Side-chain replacements in a minibinder against Protein glxC

The target was Protein glxC from Rhodobacterales, with the sequence: MQTYDLEANGLRGLNSALQELNGSSNKTAWEIVNPKGSHAIAVGLNSPVEVTVKGSTGYYCAGMNQQATVKVEGSVGPGVAENMMSGTVIVDGDASQYAGATGQGGLLVIKGNASSRCGISMKGIDIVVHGNIGHMCAFMGQAGNLVVLGDAGDALGDSCYEARFFVRGSVKSLGADCIEKEMRPEHIEILKDLLARAGADAKPEEFKRYGSARQLYNFDVDNAQAY

The starting design was an 86-residue minibinder: MKEIYLEFVENFNSPTMAVLFAGTFLERIAADFDDGGRTLSPRGQRQHDELLDLKDRLNEAARGGTDAEMYALLDQAAALLEDIDQ

Computed backbone of the complex, before any changes:
Amino acid sequence: MQTYDLEANGLRGLNSALQELNGSSNKTAWEIVNPKGSHAIAVGLNSPVEVTVKGSTGYYCAGMNQQATVKVEGSVGPGVAENMMSGTVIVDGDASQYAGATGQGGLLVIKGNASSRCGISMKGIDIVVHGNIGHMCAFMGQAGNLVVLGDAGDALGDSCYEARFFVRGSVKSLGADCIEKEMRPEHIEILKDLLARAGADAKPEEFKRYGSARQLYNFDVDNAQAY
Amino acid sequence: MKEIYLEFVENFNSPTMAVLFAGTFLERIAADFDDGGRTLSPRGQRQHDELLDLKDRLNEAARGGTDAEMYALLDQAAALLEDIDQ
Repeated sequence: MQTYDLEANGLRGLNSALQELNGSSNKTAWEIVNPKGSHAIAVGLNSPVEVTVKGSTGYYCAGMNQQATVKVEGSVGPGVAENMMSGTVIVDGDASQYAGATGQGGLLVIKGNASSRCGISMKGIDIVVHGNIGHMCAFMGQAGNLVVLGDAGDALGDSCYEARFFVRGSVKSLGADCIEKEMRPEHIEILKDLLARAGADAKPEEFKRYGSARQLYNFDVDNAQAY
Repeated sequence: MKEIYLEFVENFNSPTMAVLFAGTFLERIAADFDDGGRTLSPRGQRQHDELLDLKDRLNEAARGGTDAEMYALLDQAAALLEDIDQ
């Protein structure tokens, strides 16, 4: 366990040291104390390091994560885990706008609420939100899974492609090209796995699935509609 | 947008990582221009076109550009973000 006092030792020193691990296969456990809402904590992590942030962060915590496990014991500002490629990011509190934006893989877990535009331009990331999500989430989502135990705001999944959205609560409105879709056995298996990995106390049967309505431009026998 | 962007660019050990970050940062902002299907002004459309072009050039530079080319593109991204902030 290595403890790093961010207030005493500075952000650049932290991020440089973590990035210098540079693909090392040795797990190292880091504890970041006194984050004080700083931006860019634990960005660009390129090894299977385990990082625990002991408090709330600002913008882009754990952005560009390649394979690290980052836990935040607090809330996070905009853009947590943006462009994550692999690994795991867990937020104990709430996330602000753009959580998981452009993510290509890995798992983002938000134990509180996420705000607007959670998962925009997602390209394969899995995101599990224990609380609610805001407006315009998963806009232009191409791939990956967004799981919401609470409610979703306006325009969920606007302009989505093959990303999947599972919502247990209400959806205020669906975005353009996004419709409710049949929950199939493969979706139940995906959802069961994600709920277990996220430590979420819910059953797949409690969720509805949403996704692309591209019947006009793409043939897909699985998209048969029930009106 | 510019001030936060610059703080992040400075937190990567290599220009390649900074350029990869910049590309995704611009992609997310371009997605906001498409939000809600609104008609863009001529200035907004130009900015949107520039965002997409620069995003592609940043991604290409990450694959084989020189450090000088990468830093120049990072500066162009900062200038575009300043233009958008106004």

All structures and effects on binding described here were predicted by computation, and none was measured.

Following N11Q, the replacement of the first round, the complex with the target was predicted to be more stable. In the binder's first helix, N11 had rested against target L11, with a hydrogen bond to target N15 and a backbone hydrogen bond to target Q19. Glutamine, which carries the same amide one carbon farther out, kept all of these, while elsewhere binder D32 gained packing against target Y98. The longer reach may have eased the fit, although the contacts showed no clear cause. This variant became the running best.

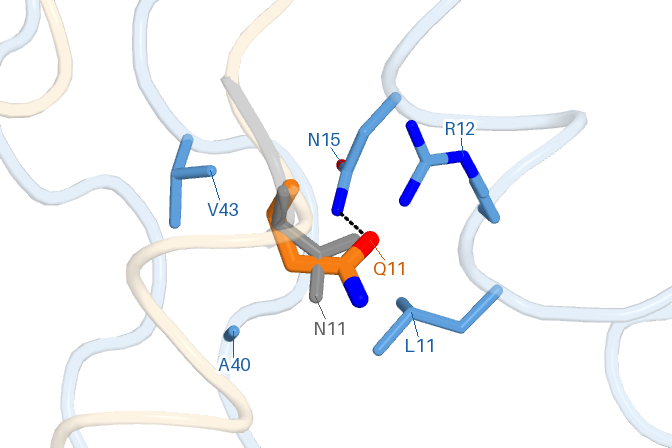
N11Q, with the old side chain in gray, the new one in orange, and target L11, R12, N15, A40 and V43 in blue. Here and below, any dashes link polar atoms that lie close in one sampled model; some don't hold up in repeat predictions, and the text doesn't count them.

The binder with Q11Y was predicted to underperform the running best by a wide margin. Whereas glutamine had engaged target L11, N15 and Q19, the tyrosine variant could not be placed reliably on the target. A rigid aromatic ring was perhaps too bulky for a site that accommodated slim polar side chains. Q11 was retained.

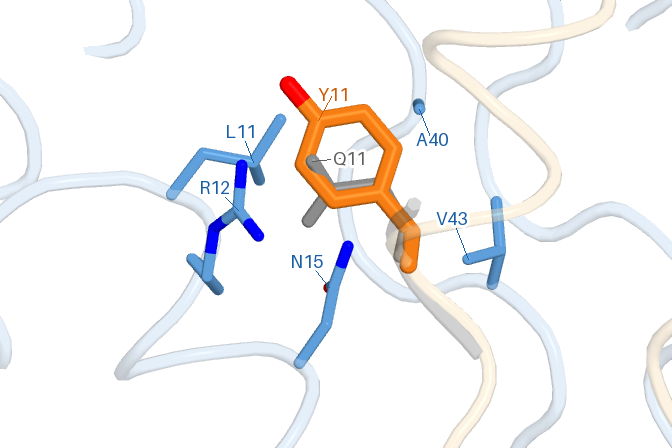
Q11Y among target L11, R12, N15, A40 and V43.

Introducing N13L gave looser predicted binding. From the loop after the first helix, binder N13 had formed hydrogen bonds with target S16, including its backbone. Leucine still lay against target S16 and Q19 and kept the backbone bond to Q19, but its hydrocarbon side chain could not bond to S16. The site therefore appeared to reward polar chemistry as well as shape, and asparagine stayed.

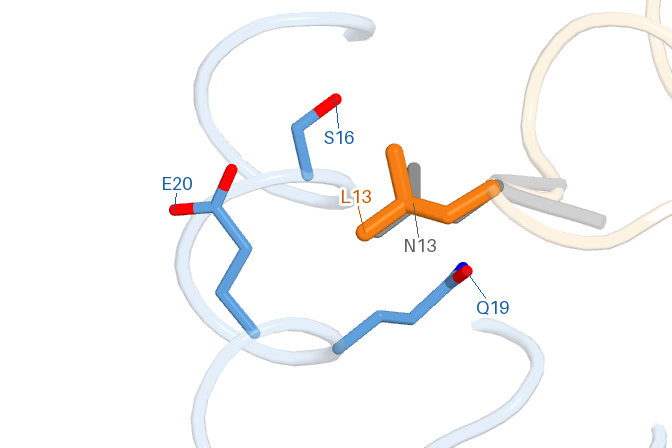
N13L beside target S16, Q19 and E20.

When E27R was put into the binder, computed affinity for the target fell. In the second helix, E27 had touched target T102 and formed a salt bridge with target K123. Arginine instead brought a positive charge close to that lysine, and packing was also lost between binder M17 and target G44 and between binder D34 and target F139. Exchanging attraction for repulsion was the likely cause, and the replacement was dropped.

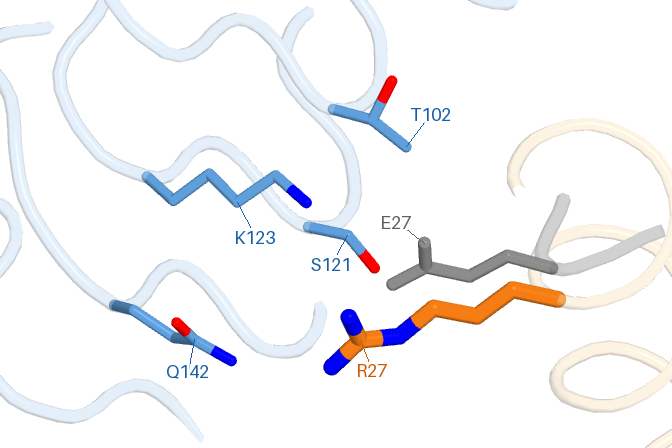
E27R with target T102, S121, K123 and Q142.

The modelled interaction between the target and the F12Y variant was essentially unaffected. Both rings at this binder loop position sat against target V43, G44 and M64. The added hydroxyl gained no partner, which suggested that the shared aromatic ring did the work on this largely nonpolar patch. The running best kept F12.

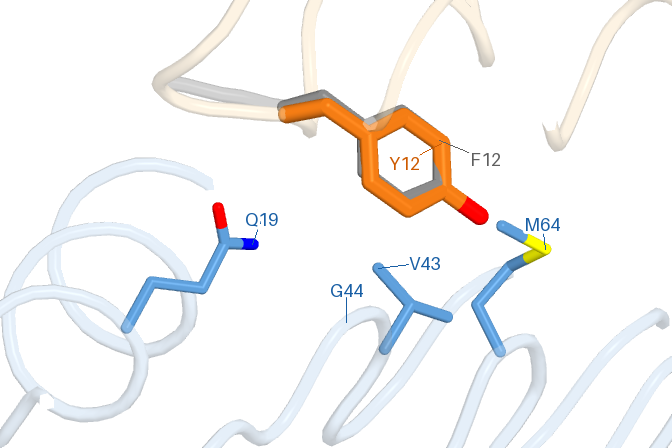
F12Y with target Q19, V43, G44 and M64.

Following Q11E, the complex was predicted to be about equally stable. Glutamate, similar in shape to glutamine, preserved the contacts with target L11, N15 and Q19, and added a salt bridge, packing and a backbone hydrogen bond with target R12. These brought no net advantage, possibly because the cost of stripping water from a charged group offset the new attraction. Q11 remained in place.

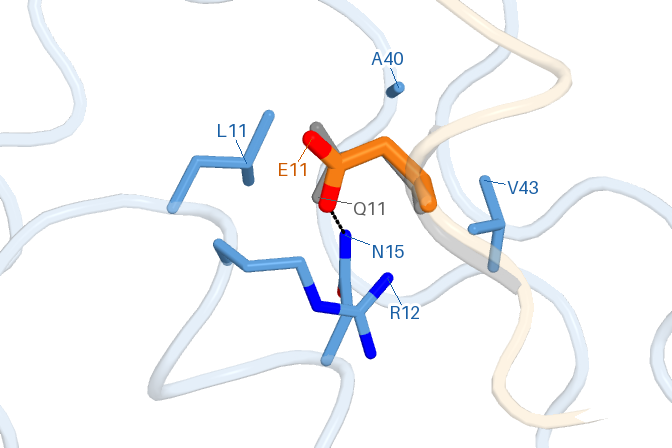
Q11E among target L11, R12, N15, A40 and V43.

The binder with F21V was expected to bind less well than the running best. In the second helix, F21 had only grazed target M64, whereas valine packed against it, but binder M17 lost its contact with target G44. That loss may have mattered, as may the poor fit of valine's β-branched side chain in a helix. The replacement was not carried forward.

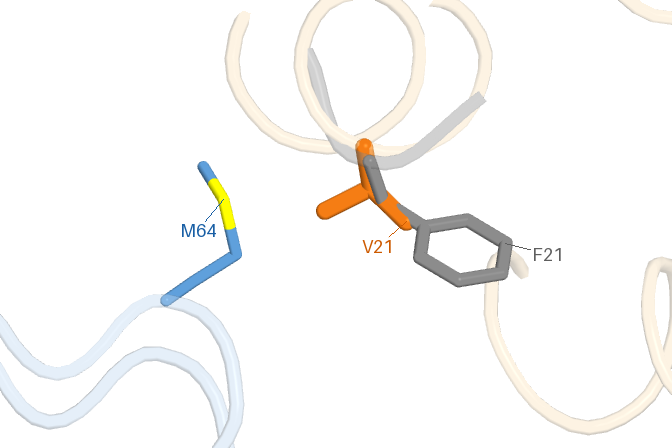
F21V next to target M64.

Introducing Q11S and E27T together gave much looser predicted binding, and no dependable bound arrangement emerged. Serine may have been too short to reach target L11 and N15 as glutamine had, and uncharged threonine could not reproduce the salt bridge with target K123. Neither replacement was tried alone, so their shares of the loss were unknown. Both were discarded.

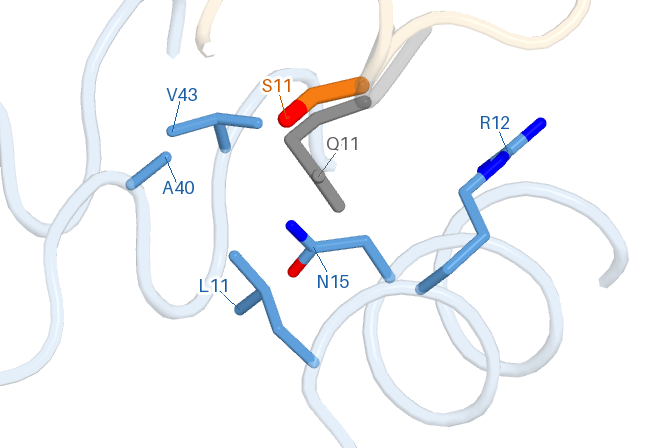
Q11S among target L11, R12, N15, A40 and V43.

When D32Y was placed in the binder's second helix, predicted affinity fell. Aspartate had formed a salt bridge with target R117 and had both packed against and hydrogen-bonded to target Y98. Tyrosine merely leaned on R117. A ring against the arginine seemed a poor substitute for a compact acid serving both partners, and D32 was kept.

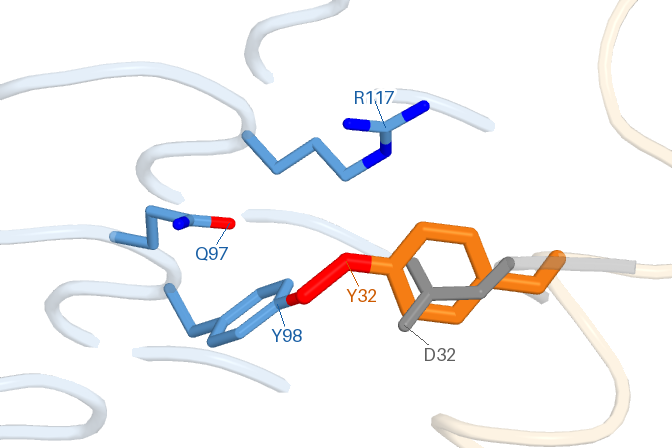
D32Y with target Q97, Y98 and R117.

The computed interaction between the target and the variant carrying N13H and F21Y suffered greatly. Histidine held on to target Q19 but lost the packing and hydrogen bonds that asparagine had made with target S16. Tyrosine made fuller contact with target M64, and binder T24 gained packing with target E82 and a hydrogen bond to target N83. The lost S16 bonds echoed N13L, although the effect could not be assigned to either replacement alone. Neither was retained.

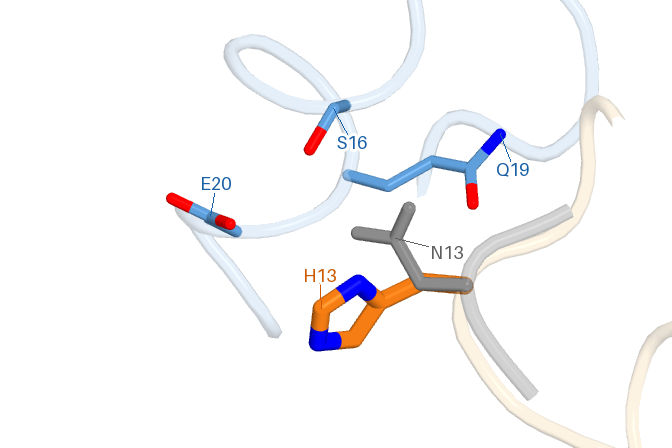
N13H beside target S16, Q19 and E20.

Following D35I, the modelled complex was more stable. In the running best, this aspartate of the second helix had made only marginal contact with target R117. Isoleucine packed against R117 and also reached target M136 and F139. A nonpolar side chain probably suited the methionine, the aromatic ring and the arginine's hydrocarbon stem better than a loosely engaged charge had. I35 joined Q11 in the running best.

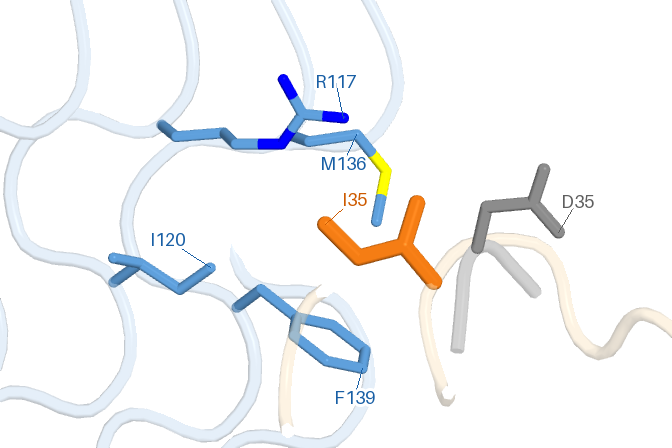
D35I with target R117, I120, M136 and F139.

The binder with F21A was predicted to outbind the running best. In the design carrying I35, binder F21 had lain against target Y60 and M64, and alanine kept only M64. The contacts of the first helix also changed: binder I4 gained target Y60, while binder F8 left target H39, A40 and Y59 for V43 and M64. Removing the ring may have let these neighbours settle differently. Alanine also favors a helix more than valine does, which could account for their opposite outcomes, although the two were tried in different backgrounds. A21 was carried forward.

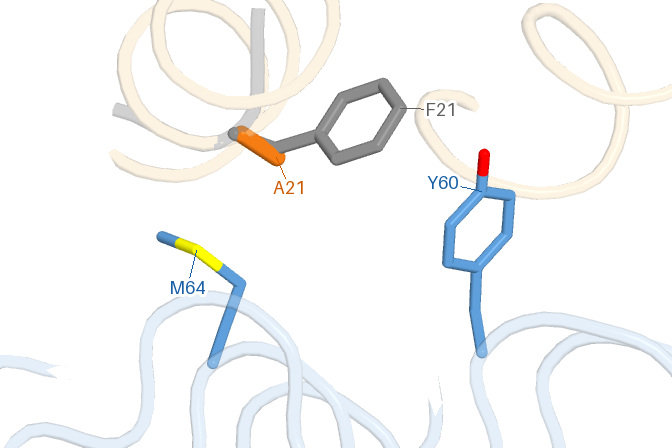
F21A next to target Y60 and M64.

Introducing F12V led to far looser binding in the prediction. Binder F12 had covered target V43, G44 and M64 and made a backbone hydrogen bond to target R12, whereas valine only brushed target Q19 and V43. Binder Q11 also lost packing against target N15, and binder N13 lost hydrogen bonds to target R12 and the backbone of target S16. New packing between binder T24 and target T102 did not compensate. Since tyrosine had been tolerated, a large ring appeared both to fill this patch and to steady the adjoining residues. F12 stayed.

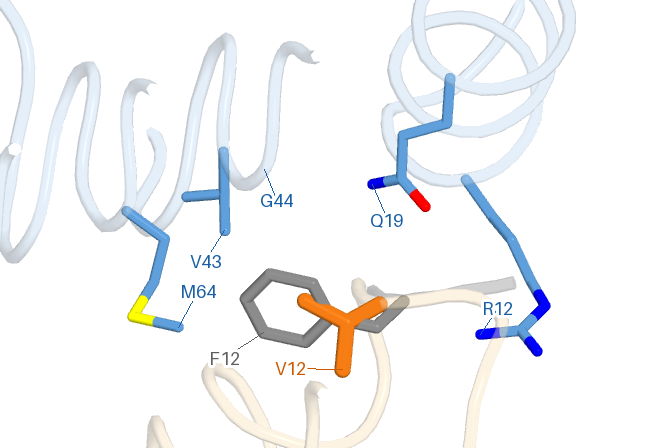
F12V with target R12, Q19, V43, G44 and M64.

When R38K was put into the binder, predicted affinity held. Neither arginine nor lysine at this loop position made lasting contact with the target, and the positive charge was conserved, which plausibly explained the lack of effect. The running best was unchanged.

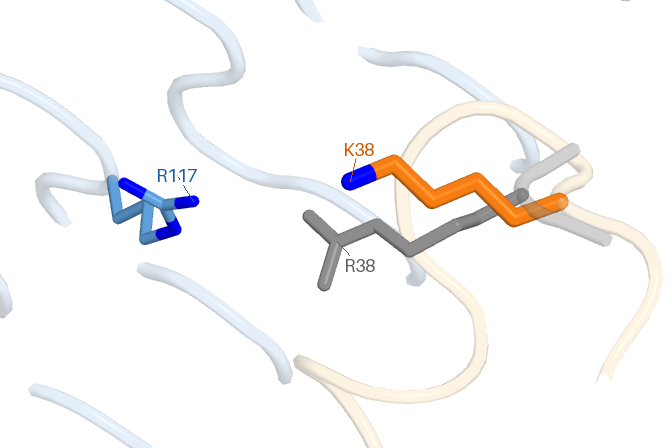
R38K with target R117.

The interaction between the target and the E10D variant was computed to be largely unaffected. This position in the first helix made a backbone hydrogen bond to target R12 with either acid, so side-chain length seemed to matter little. Binder Q11 lost its own backbone bond to R12 without evident cost. E10 was kept.

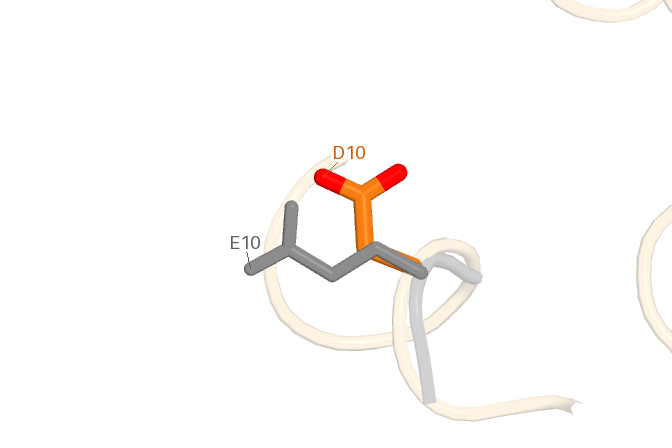
E10D, with no target residue near enough to be drawn.

Following A31S, the predicted complex was about as stable as before. In the second helix, alanine had fitted against target I120 and F139, and serine kept only F139. Binder F8 lost contact with target M64, binder R28 with target A101, and binder F12 lost its backbone bond to target R12. Serine's small size may have made it acceptable, but the contacts did not explain why these losses cost so little. A31 remained.

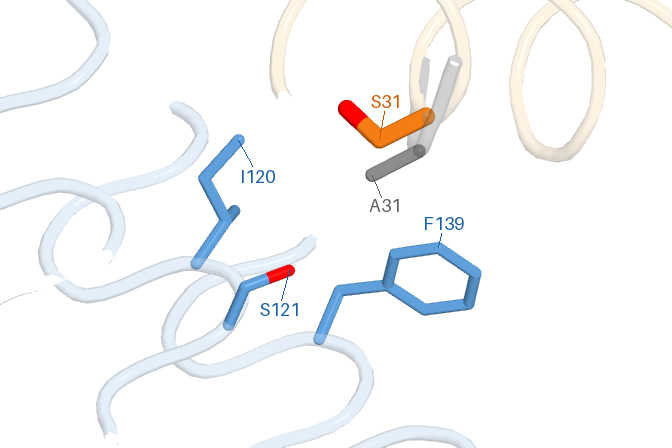
A31S beside target I120, S121 and F139.

The binder with T24G and G36T, both in the second helix, was predicted to outbind the running best. T24 had packed against target N83 and hydrogen-bonded to target T102, whereas glycine only skimmed these residues and target E82. Binder position 36 exchanged a faint contact with target M136 for one with target R117. Elsewhere, binder L20 gained a backbone hydrogen bond to target N83 and binder R28 gained packing against target E82, while packing was lost between binder F8 and target M64 and between binder Q11 and target N15. Less bulk at position 24 may have let the helix approach the target more closely, but neither replacement was tested separately. Both were carried forward.

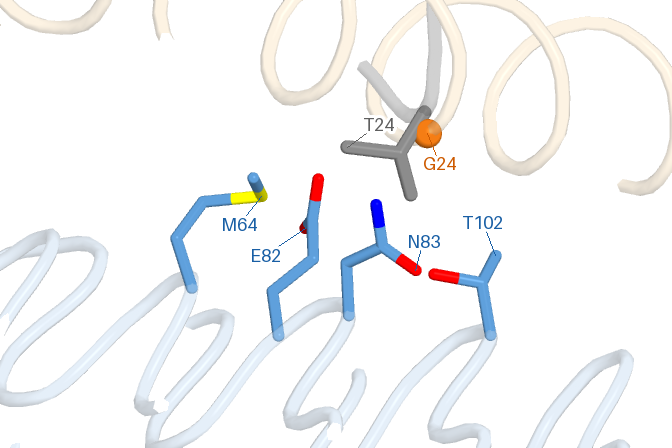
T24G with target M64, E82, N83 and T102.

The best design overall combined N11Q, F21A, T24G, D35I and G36T. It was predicted to bind far better than the starting design, and its interface was modelled with confidence. Its sequence was: MKEIYLEFVEQFNSPTMAVLAAGGFLERIAADFDITGRTLSPRGQRQHDELLDLKDRLNEAARGGTDAEMYALLDQAAALLEDIDQ

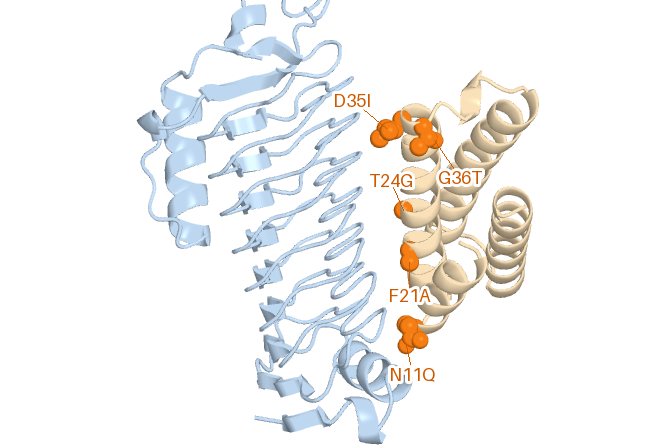
The final complex, with the target in pale blue, the binder in pale orange, and the side chains that differ from the start as orange spheres.

Taken together, the predictions favored a binder that held the target through two regions. In the first helix and the following loop, they favored glutamine or glutamate at binder position 11, against target L11 and N15; an aromatic ring at position 12, over target V43, G44 and M64; and asparagine at position 13, bonded to target S16. Along the second helix, they favored acids at binder positions 27 and 32, facing target K123 and R117 respectively, alanine at 21, a small residue at 31, and nonpolar isoleucine at 35 against target M136 and F139. Glycine at 24 and threonine at 36 were supported only as a pair. Binder I4, F8, F25 and R28 gathered around target Y60, with R28 also forming a salt bridge to target E82, but no replacement tested their importance.

The predictions disfavored tyrosine at binder position 11, loss of the ring at 12, loss of side-chain hydrogen bonding at 13, valine at 21, a positive charge at 27 and an aromatic ring in place of the acid at 32. Additional contacts alone were no assurance of better predicted binding, which tended instead to follow the match between each side chain's size and chemistry and the patch of target it faced.